Our target was a bacterial nucleotidyltransferase family protein: MVTIREIEEKIKKNLPAIKNQFKVIEMGIFGSVVRNEQTRKSDIDILVVLEDEHNDLFNFIRLKNYLEDLFHKKVDLVMKEGIKPRIKDKILKEVQYV

Our starting binder was a nanobody: EVQLVESGGGLVEAGGSLRLSCVASGLTINIPFMAWFRQVPGQEREFVSHINWNGGTAYYADSVKGRFTISRDNAKNAMYLQMNELKPDDTAVYYCAAFGFPLDDDEPPGLVAFWGQGTQVTVSS

This is the structural model for those sequences.
Amino acid sequence: MVTIREIEEKIKKNLPAIKNQFKVIEMGIFGSVVRNEQTRKSDIDILVVLEDEHNDLFNFIRLKNYLEDLFHKKVDLVMKEGIKPRIKDKILKEVQYV
Amino acid sequence: EVQLVESGGGLVEAGGSLRLSCVASGLTINIPFMAWFRQVPGQEREFVSHINWNGGTAYYADSVKGRFTISRDNAKNAMYLQMNELKPDDTAVYYCAAFGFPLDDDEPPGLVAFWGQGTQVTVSS
């Protein structure tokens, strides 16, 4: 079972590569792992903001795959600007930025 | 709930032009990415072009770059592909795809893909 601390440590170790390779401006963790409600089957929910010139489908998918390889778990990668207004406040209240 | 409908396909001579349209219907949602793919029978779907939600960032497969132009109209939930200088190798079924975050509960799933039924493009030599 993956903990928030393990996720944070792996991201921090790789953060320079993540920012340089995928042009990530902002990255955060949210969802069940932040609420300590995860199970062995839980996905890891990651919130991101990419630089405008690299805010494209391929870069998004490559980052998702990179994170899934890093964590050995399925990652639900979500763009901050793509969240519907109805649930945005809920997600942003719980997100832990790295 | 999101439905994608393609139109504009057909038969055209090499060197000709076609314009494909894709209209999304269903609940109003933000769809950060829309794309065109194409498929020749017996082969896997091939990426053609994609465009982000603000219409400012577009990407093209090398085989179509300079000949195809993608555009998007968010007010109509529509995407277009202008195809110029068509070649017989462009013959395929073209699929519209949308990638978004459908939100029916408190937590969104990751990016979810929606696909159209496809429109046939046939380029004769």

The site spans a helix carrying the target's Leu57, Phe58 and Phe60, strand residues including Asp45 and Asp76 to Met79, and loops that include Phe30, Asn55, Asp56 and Glu81 to Ile87. Numbering runs sequentially along each chain, with no antibody scheme. Every structure and change in binding I describe was computed, not measured. At each step, a script mutated the best design so far, which I'll call the template.

We began with F33S in CDR1 and D104E and L111Y in CDR3. The starting nanobody had no reliable pose, so we couldn't say what these residues touched. With these mutations, predicted affinity fell. The variant couldn't be placed either, leaving no contacts to explain why.

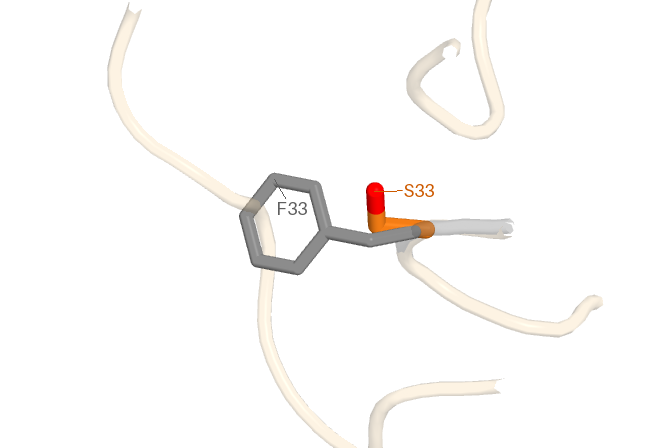
F33S, with the old binder laid onto the new pose, the old side chain gray and the new one orange; target residues, blue in close-ups, are too distant to appear here. Dashes in these pictures mark polar contacts in a single prediction; the text follows the consensus of the predictions, so the two can differ.

Next came F33T alone, on the same unplaced template. One would expect this variant to bind more weakly. Its pose remained uncertain.

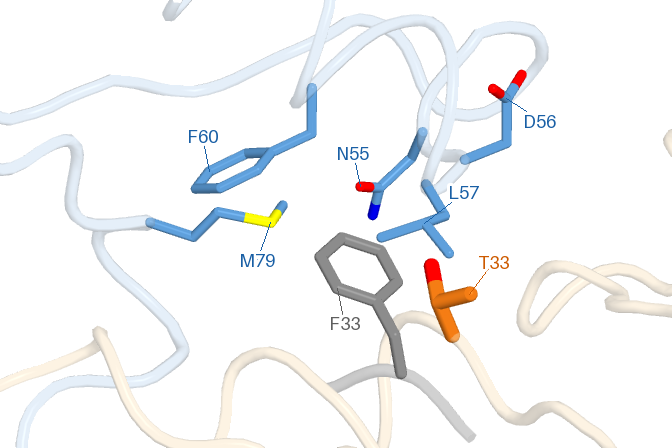
F33T beside the target's Asn55, Leu57, Phe60 and Met79.

F33L then swapped the same ring for a branched hydrocarbon. Honestly, in the prediction it looked like a step backward. Again there was no trustworthy interface to interpret.

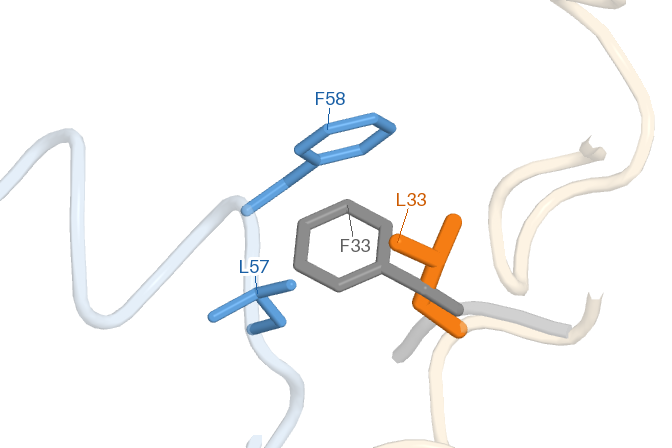
F33L near the target's Leu57 and Phe58, with the old binder laid onto the new pose.

It was through F99I that we next modified the binder, at a CDR3 residue whose contacts were also unknown. Computed affinity dropped, and no convincing pose emerged.

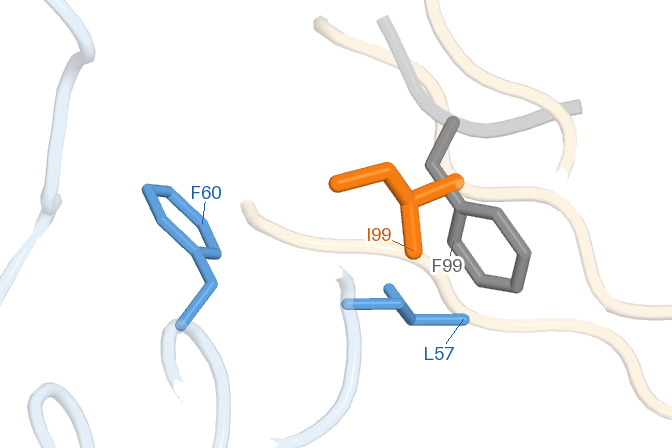
F99I with the target's Leu57 and Phe60.

Still on the starting design, F33W put a larger ring at position 33. One would expect this variant to bind more tightly, and it became the template. Now we had a pose: Trp33 hydrogen-bonded to the backbone of the target's Asn55 and lay against its Asp56, Leu57, Phe60 and Met79. Tryptophan combines a broad surface with a hydrogen-bond donor, which may be what phenylalanine, leucine, serine and threonine couldn't match.

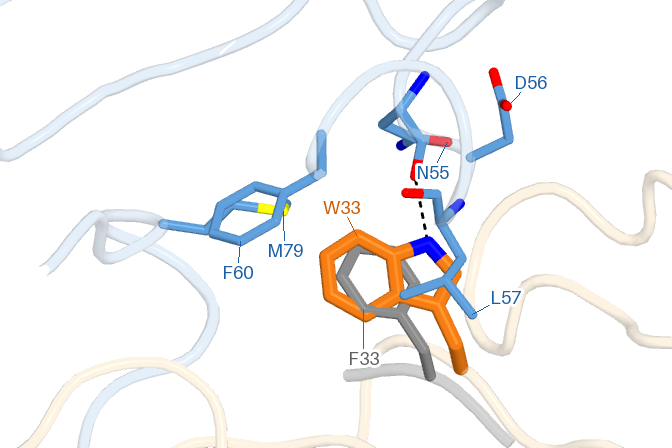
F33W among the target's Asn55, Asp56, Leu57, Phe60 and Met79.

The next step paired N30S with F101Y. Asn30 had bonded to the target's Glu81 backbone and touched Gly82, while Phe101 rested on the target's Phe60, Val78, Met79 and Gly82. The modelled mutant looked like a setback. Ser30 bonded to the Gly82 backbone instead; Tyr101 kept Val78 and bonded to the Met79 backbone, but lost its other packing. Perhaps the new bond didn't repay that loss, though either mutation could be responsible.

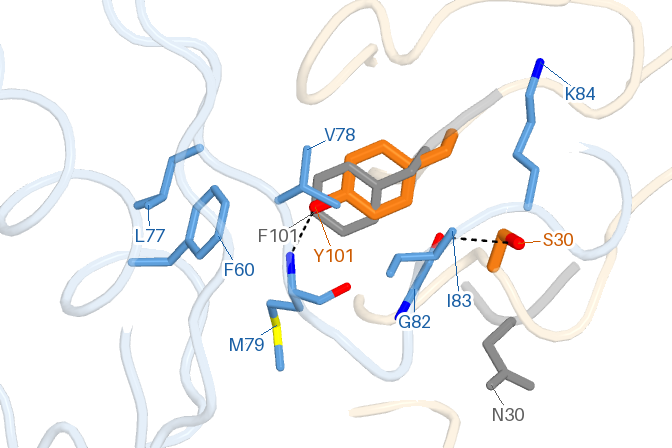
F101Y and N30S, with target residues including Phe60, Val78, Met79 and Gly82.

F99L and F101W changed that same Phe101 along with Phe99, which leaned on the target's Leu57. Predicted affinity fell sharply. The pose became unreliable, so crowding by tryptophan is only a guess.

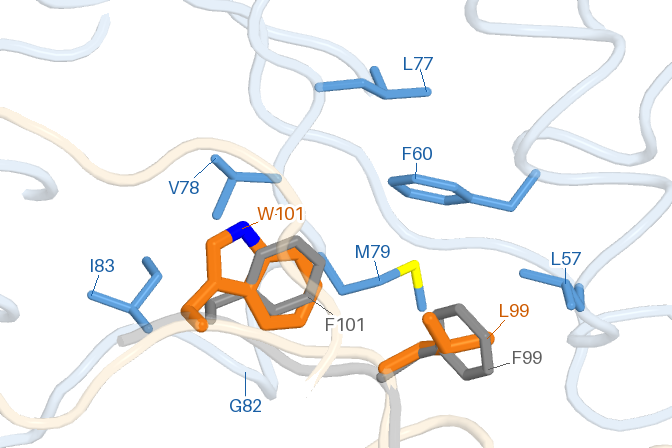
F101W and F99L near the target's Leu57, Phe60, Val78 and Met79.

Then came F101L, D106F and L111R. Besides Phe101's patch, these involved Asp106's salt bridge to the target's Lys90 and Leu111's contact with the target's Phe60. One would expect far weaker binding from this variant. No dependable pose survived. Losing a ring, removing a salt bridge and putting charge beside a hydrophobic surface could each have hurt.

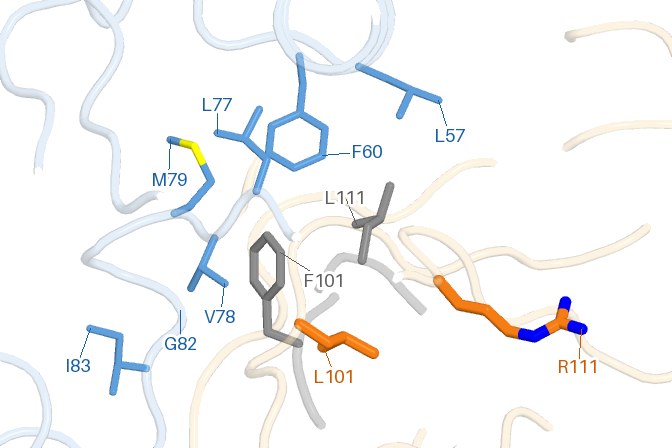
F101L and L111R around the target's Leu57, Phe60, Val78 and Met79.

P32I, D104S and P109N came together. Pro32 had no lasting contact, Asp104 grazed the target's Arg86 and Ile87, and Pro109 brushed its Asp76. Honestly, this looked like a large predicted improvement, and we kept all three. Their new contacts were faint: Ile32 with the target's Glu81 and Gly82, Ser104 with its Lys84 and Arg86, and Asn109 with its Asp76 and Val78. Elsewhere, the binder's Asn30 and His50 gained hydrogen bonds to the target backbone at Gly82 and Leu57, respectively. Removing prolines may have let the loops settle, but no single mutation can take the credit.

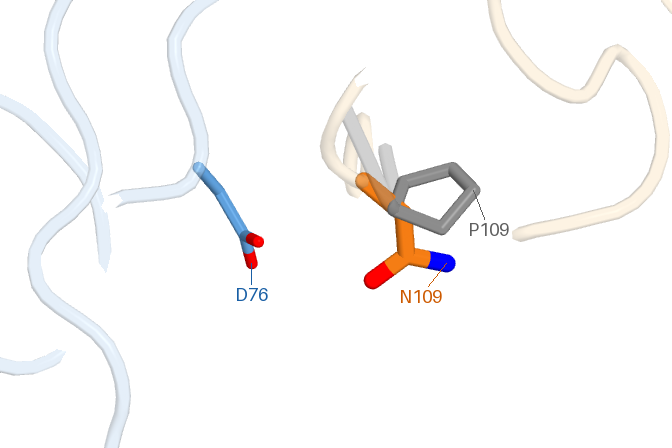
P109N beside the target's Asp76.

W33R and Y59K put positive charges in place of Trp33, on the target's patch around Leu57, and CDR2's Tyr59, which touched the target's Asp56. Modelled affinity plunged, and the binder could no longer be placed reliably. A nearby acid apparently couldn't make up for the missing aromatic surfaces.

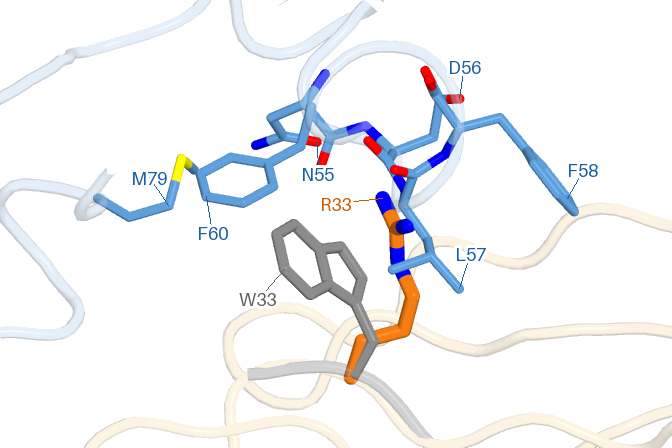
W33R, with the variant laid onto the earlier pose, near the target's Asn55, Asp56, Leu57 and Phe60.

Next were D105Y, D106L and L111W. Asp105's backbone had bonded to the target's Arg86, Asp106 skimmed its Arg86, Ile87 and Lys90, and Leu111 sat on its Phe60. One would expect this variant to bind much more weakly than the template. Trp111 reached the target's Phe60 and Ile61, but Tyr105 only brushed Ile87 and Leu106 held nothing steadily. The binder's Asn52 and Pro108 also let go of the target's Asn55 and Ile87, suggesting a wider disturbance.

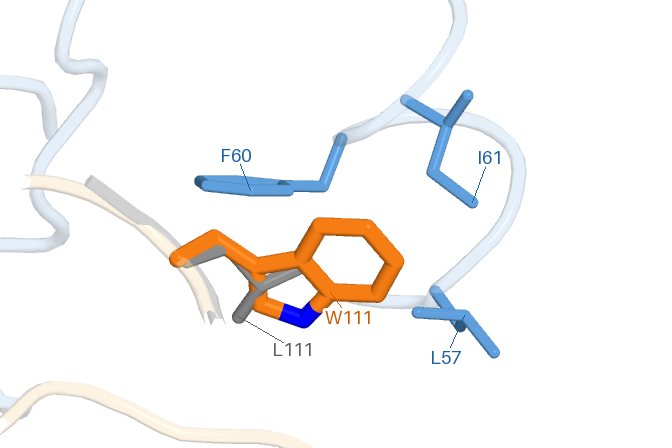
L111W with the target's Leu57, Phe60 and Ile61.

D105P changed only Asp105, with its backbone bond to the target's Arg86. This looked like a predicted improvement, and it became the template. Pro105 nestled against the target's Ile87. Nearby, Leu103 moved from the target's Lys84 to Pro85, Glu107's backbone bonded to that lysine, and Asn109 met the target's Phe30, although the binder's Asn30 and Asn52 lost hydrogen bonds. Proline restricts the backbone, so it probably held CDR3 in a suitable shape.

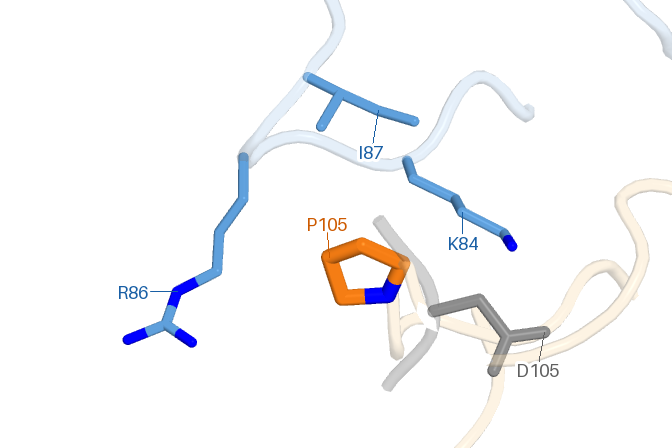
D105P beside the target's Lys84, Arg86 and Ile87.

We then modified the binder through F99L and P108F, where Phe99 touched the target's Leu57 and Pro108 just reached its Asp76 and Lys84. Computed affinity fell steeply. Leu99 kept its contact and Phe108 found the target's Val78, but the binder's backbone at 104 and 107 lost its bonds to Lys84. The added packing seems to have come at the expense of the loop's fit.

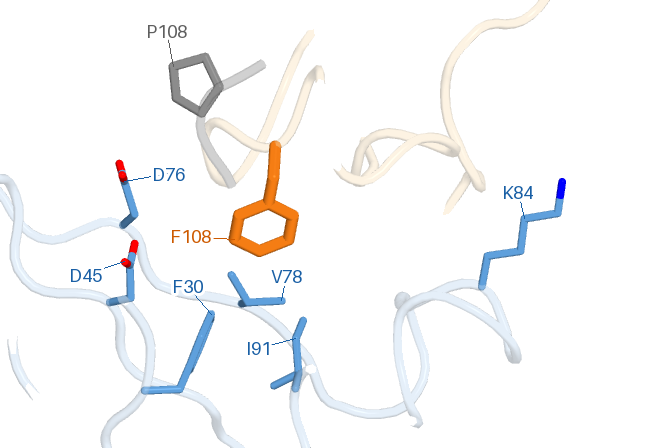
P108F among target residues including Phe30, Asp76, Val78 and Lys84.

N30I and S104D followed. Asn30 had bonded to the target's Glu81 backbone, and Ser104's backbone to the target's Lys84. One would expect tighter binding here, and both mutations went into the template. Ile30 lay against the target's Gly82 and Pro85, Asp104 kept the backbone bond, and the binder's Asn52 regained the target's Asn55. Hydrophobic packing may have helped, as may an acid near a basic loop; we can't separate them.

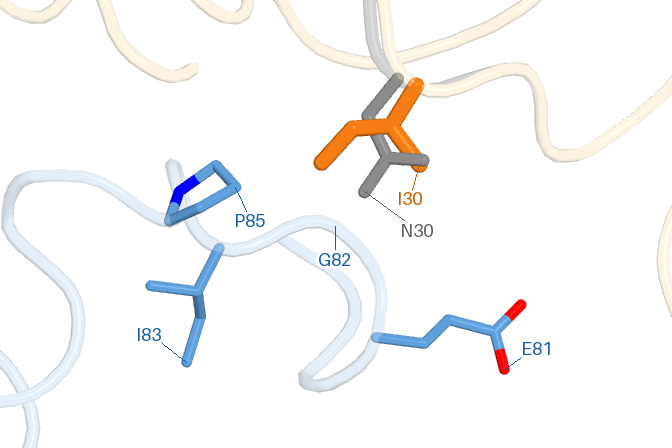
N30I with the target's Glu81, Gly82, Ile83 and Pro85.

E107Q removed the charge from Glu107, whose backbone bonded to the target's Lys84. Honestly, the prediction looked like a wash, and the template stayed. Gln107 kept the bond, though Pro105 lost contact with the target's Ile87. An interaction made by the backbone presumably had little need of the charge.

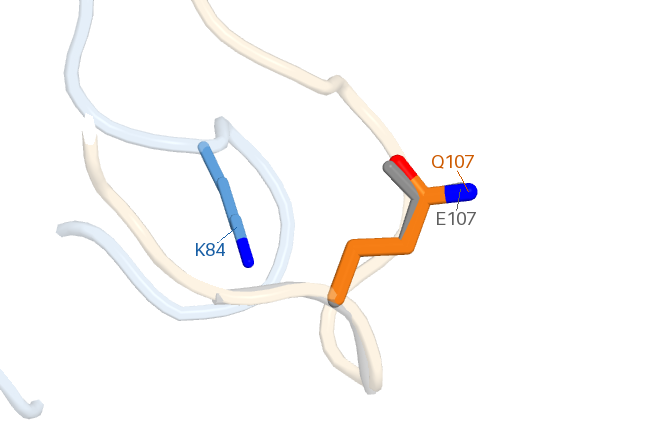
E107Q next to the target's Lys84.

Through L103Y we replaced the leucine resting on the target's Pro85, and predicted affinity dropped a long way. Tyr103 and Ile30 both shifted onto the target's Lys84, while the binder's His50 and Asn52 lost their hydrogen bonds. The larger ring may have pushed the whole interface out of register.

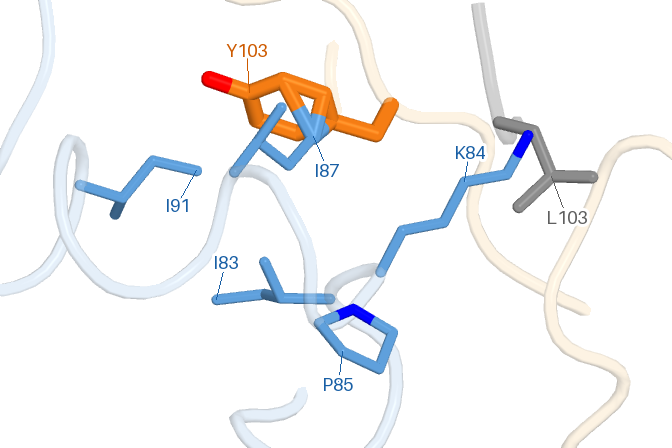
L103Y near the target's Lys84, Pro85 and Ile87.

F101Y returned, now with N109P. Phe101 occupied its usual patch, and Asn109 touched the target's Phe30 and bonded to its Asp45 and Lys84. One would expect this pair to weaken binding. Tyr101 bonded to the target backbone at Leu77 and Met79 but lost Phe60, and Pro109 touched only the target's Asp76. Proline cannot replace asparagine's side-chain bonds, so losses at either position could account for the result.

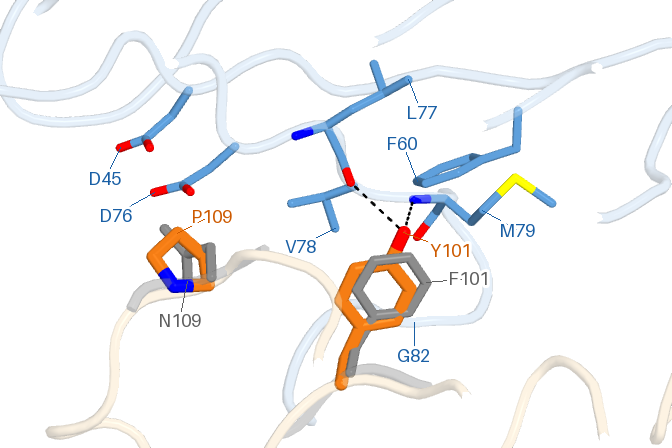
F101Y and N109P with target residues including Asp45, Phe60, Asp76 and Met79.

F101I, on its own, removed the ring lying across the target's Phe60, Val78, Met79 and Gly82. The modelled mutant looked like a big step backward. Ile101 left that patch for the target's Lys84, and the binder's Asn52 and Asn109 lost hydrogen bonds. A short, branched side chain probably couldn't span the same surface.

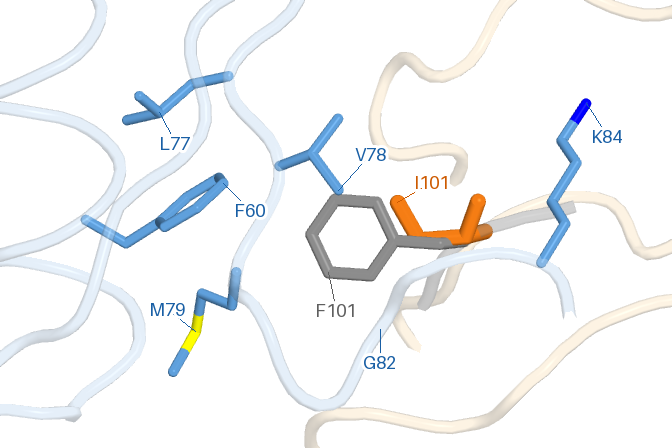
F101I among the target's Phe60, Val78, Met79, Gly82 and Lys84.

The best design overall carried N30I, P32I, F33W, D105P and P109N, with position 104 back at aspartate, and was predicted to bind far better than the start: EVQLVESGGGLVEAGGSLRLSCVASGLTIIIIWMAWFRQVPGQEREFVSHINWNGGTAYYADSVKGRFTISRDNAKNAMYLQMNELKPDDTAVYYCAAFGFPLDPDEPNGLVAFWGQGTQVTVSS

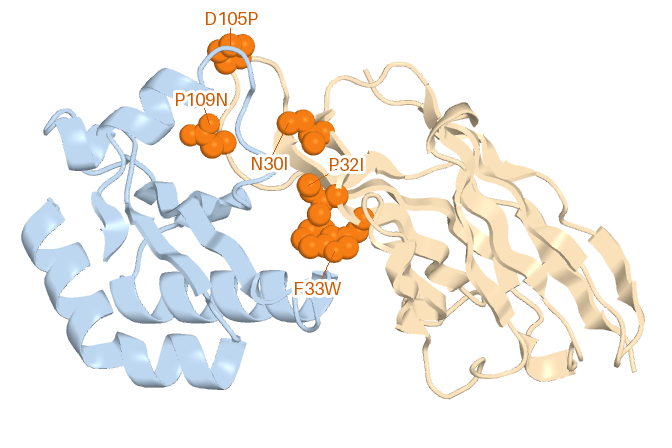
The whole complex, with the target pale blue, the binder pale orange and side chains that differ from the start as orange spheres.

So what did this target want? The predictions favored aromatics on its hydrophobic surface around Leu57, Phe60 and Met79: tryptophan at binder position 33, where it could also donate a hydrogen bond, and phenylalanine at 101, supported by Phe99 and Leu111. The binder's Phe47, His50, Asn52 and Tyr59 covered the target's Asn55 to Phe58, though none was tested alone.

Along the target's Glu81 to Ile87 loop, the predictions favored aliphatic side chains, with Leu103 and Pro105 on firmer evidence than Ile30 and Ile32. They also favored a CDR3 shaped to offer its backbone at 104 and 107 to the target's Lys84, with Asn109 reaching that lysine and the target's Asp45. The charge at 107 appeared dispensable.

They argued against shrinking residue 33, replacing either phenylalanine at 99 or 101, or putting tyrosine at 103. Combinations that placed positive charge on the hydrophobic patch, or added bulky rings to CDR3, also fared badly. A new contact was often predicted to be a poor trade when established ones were lost with it.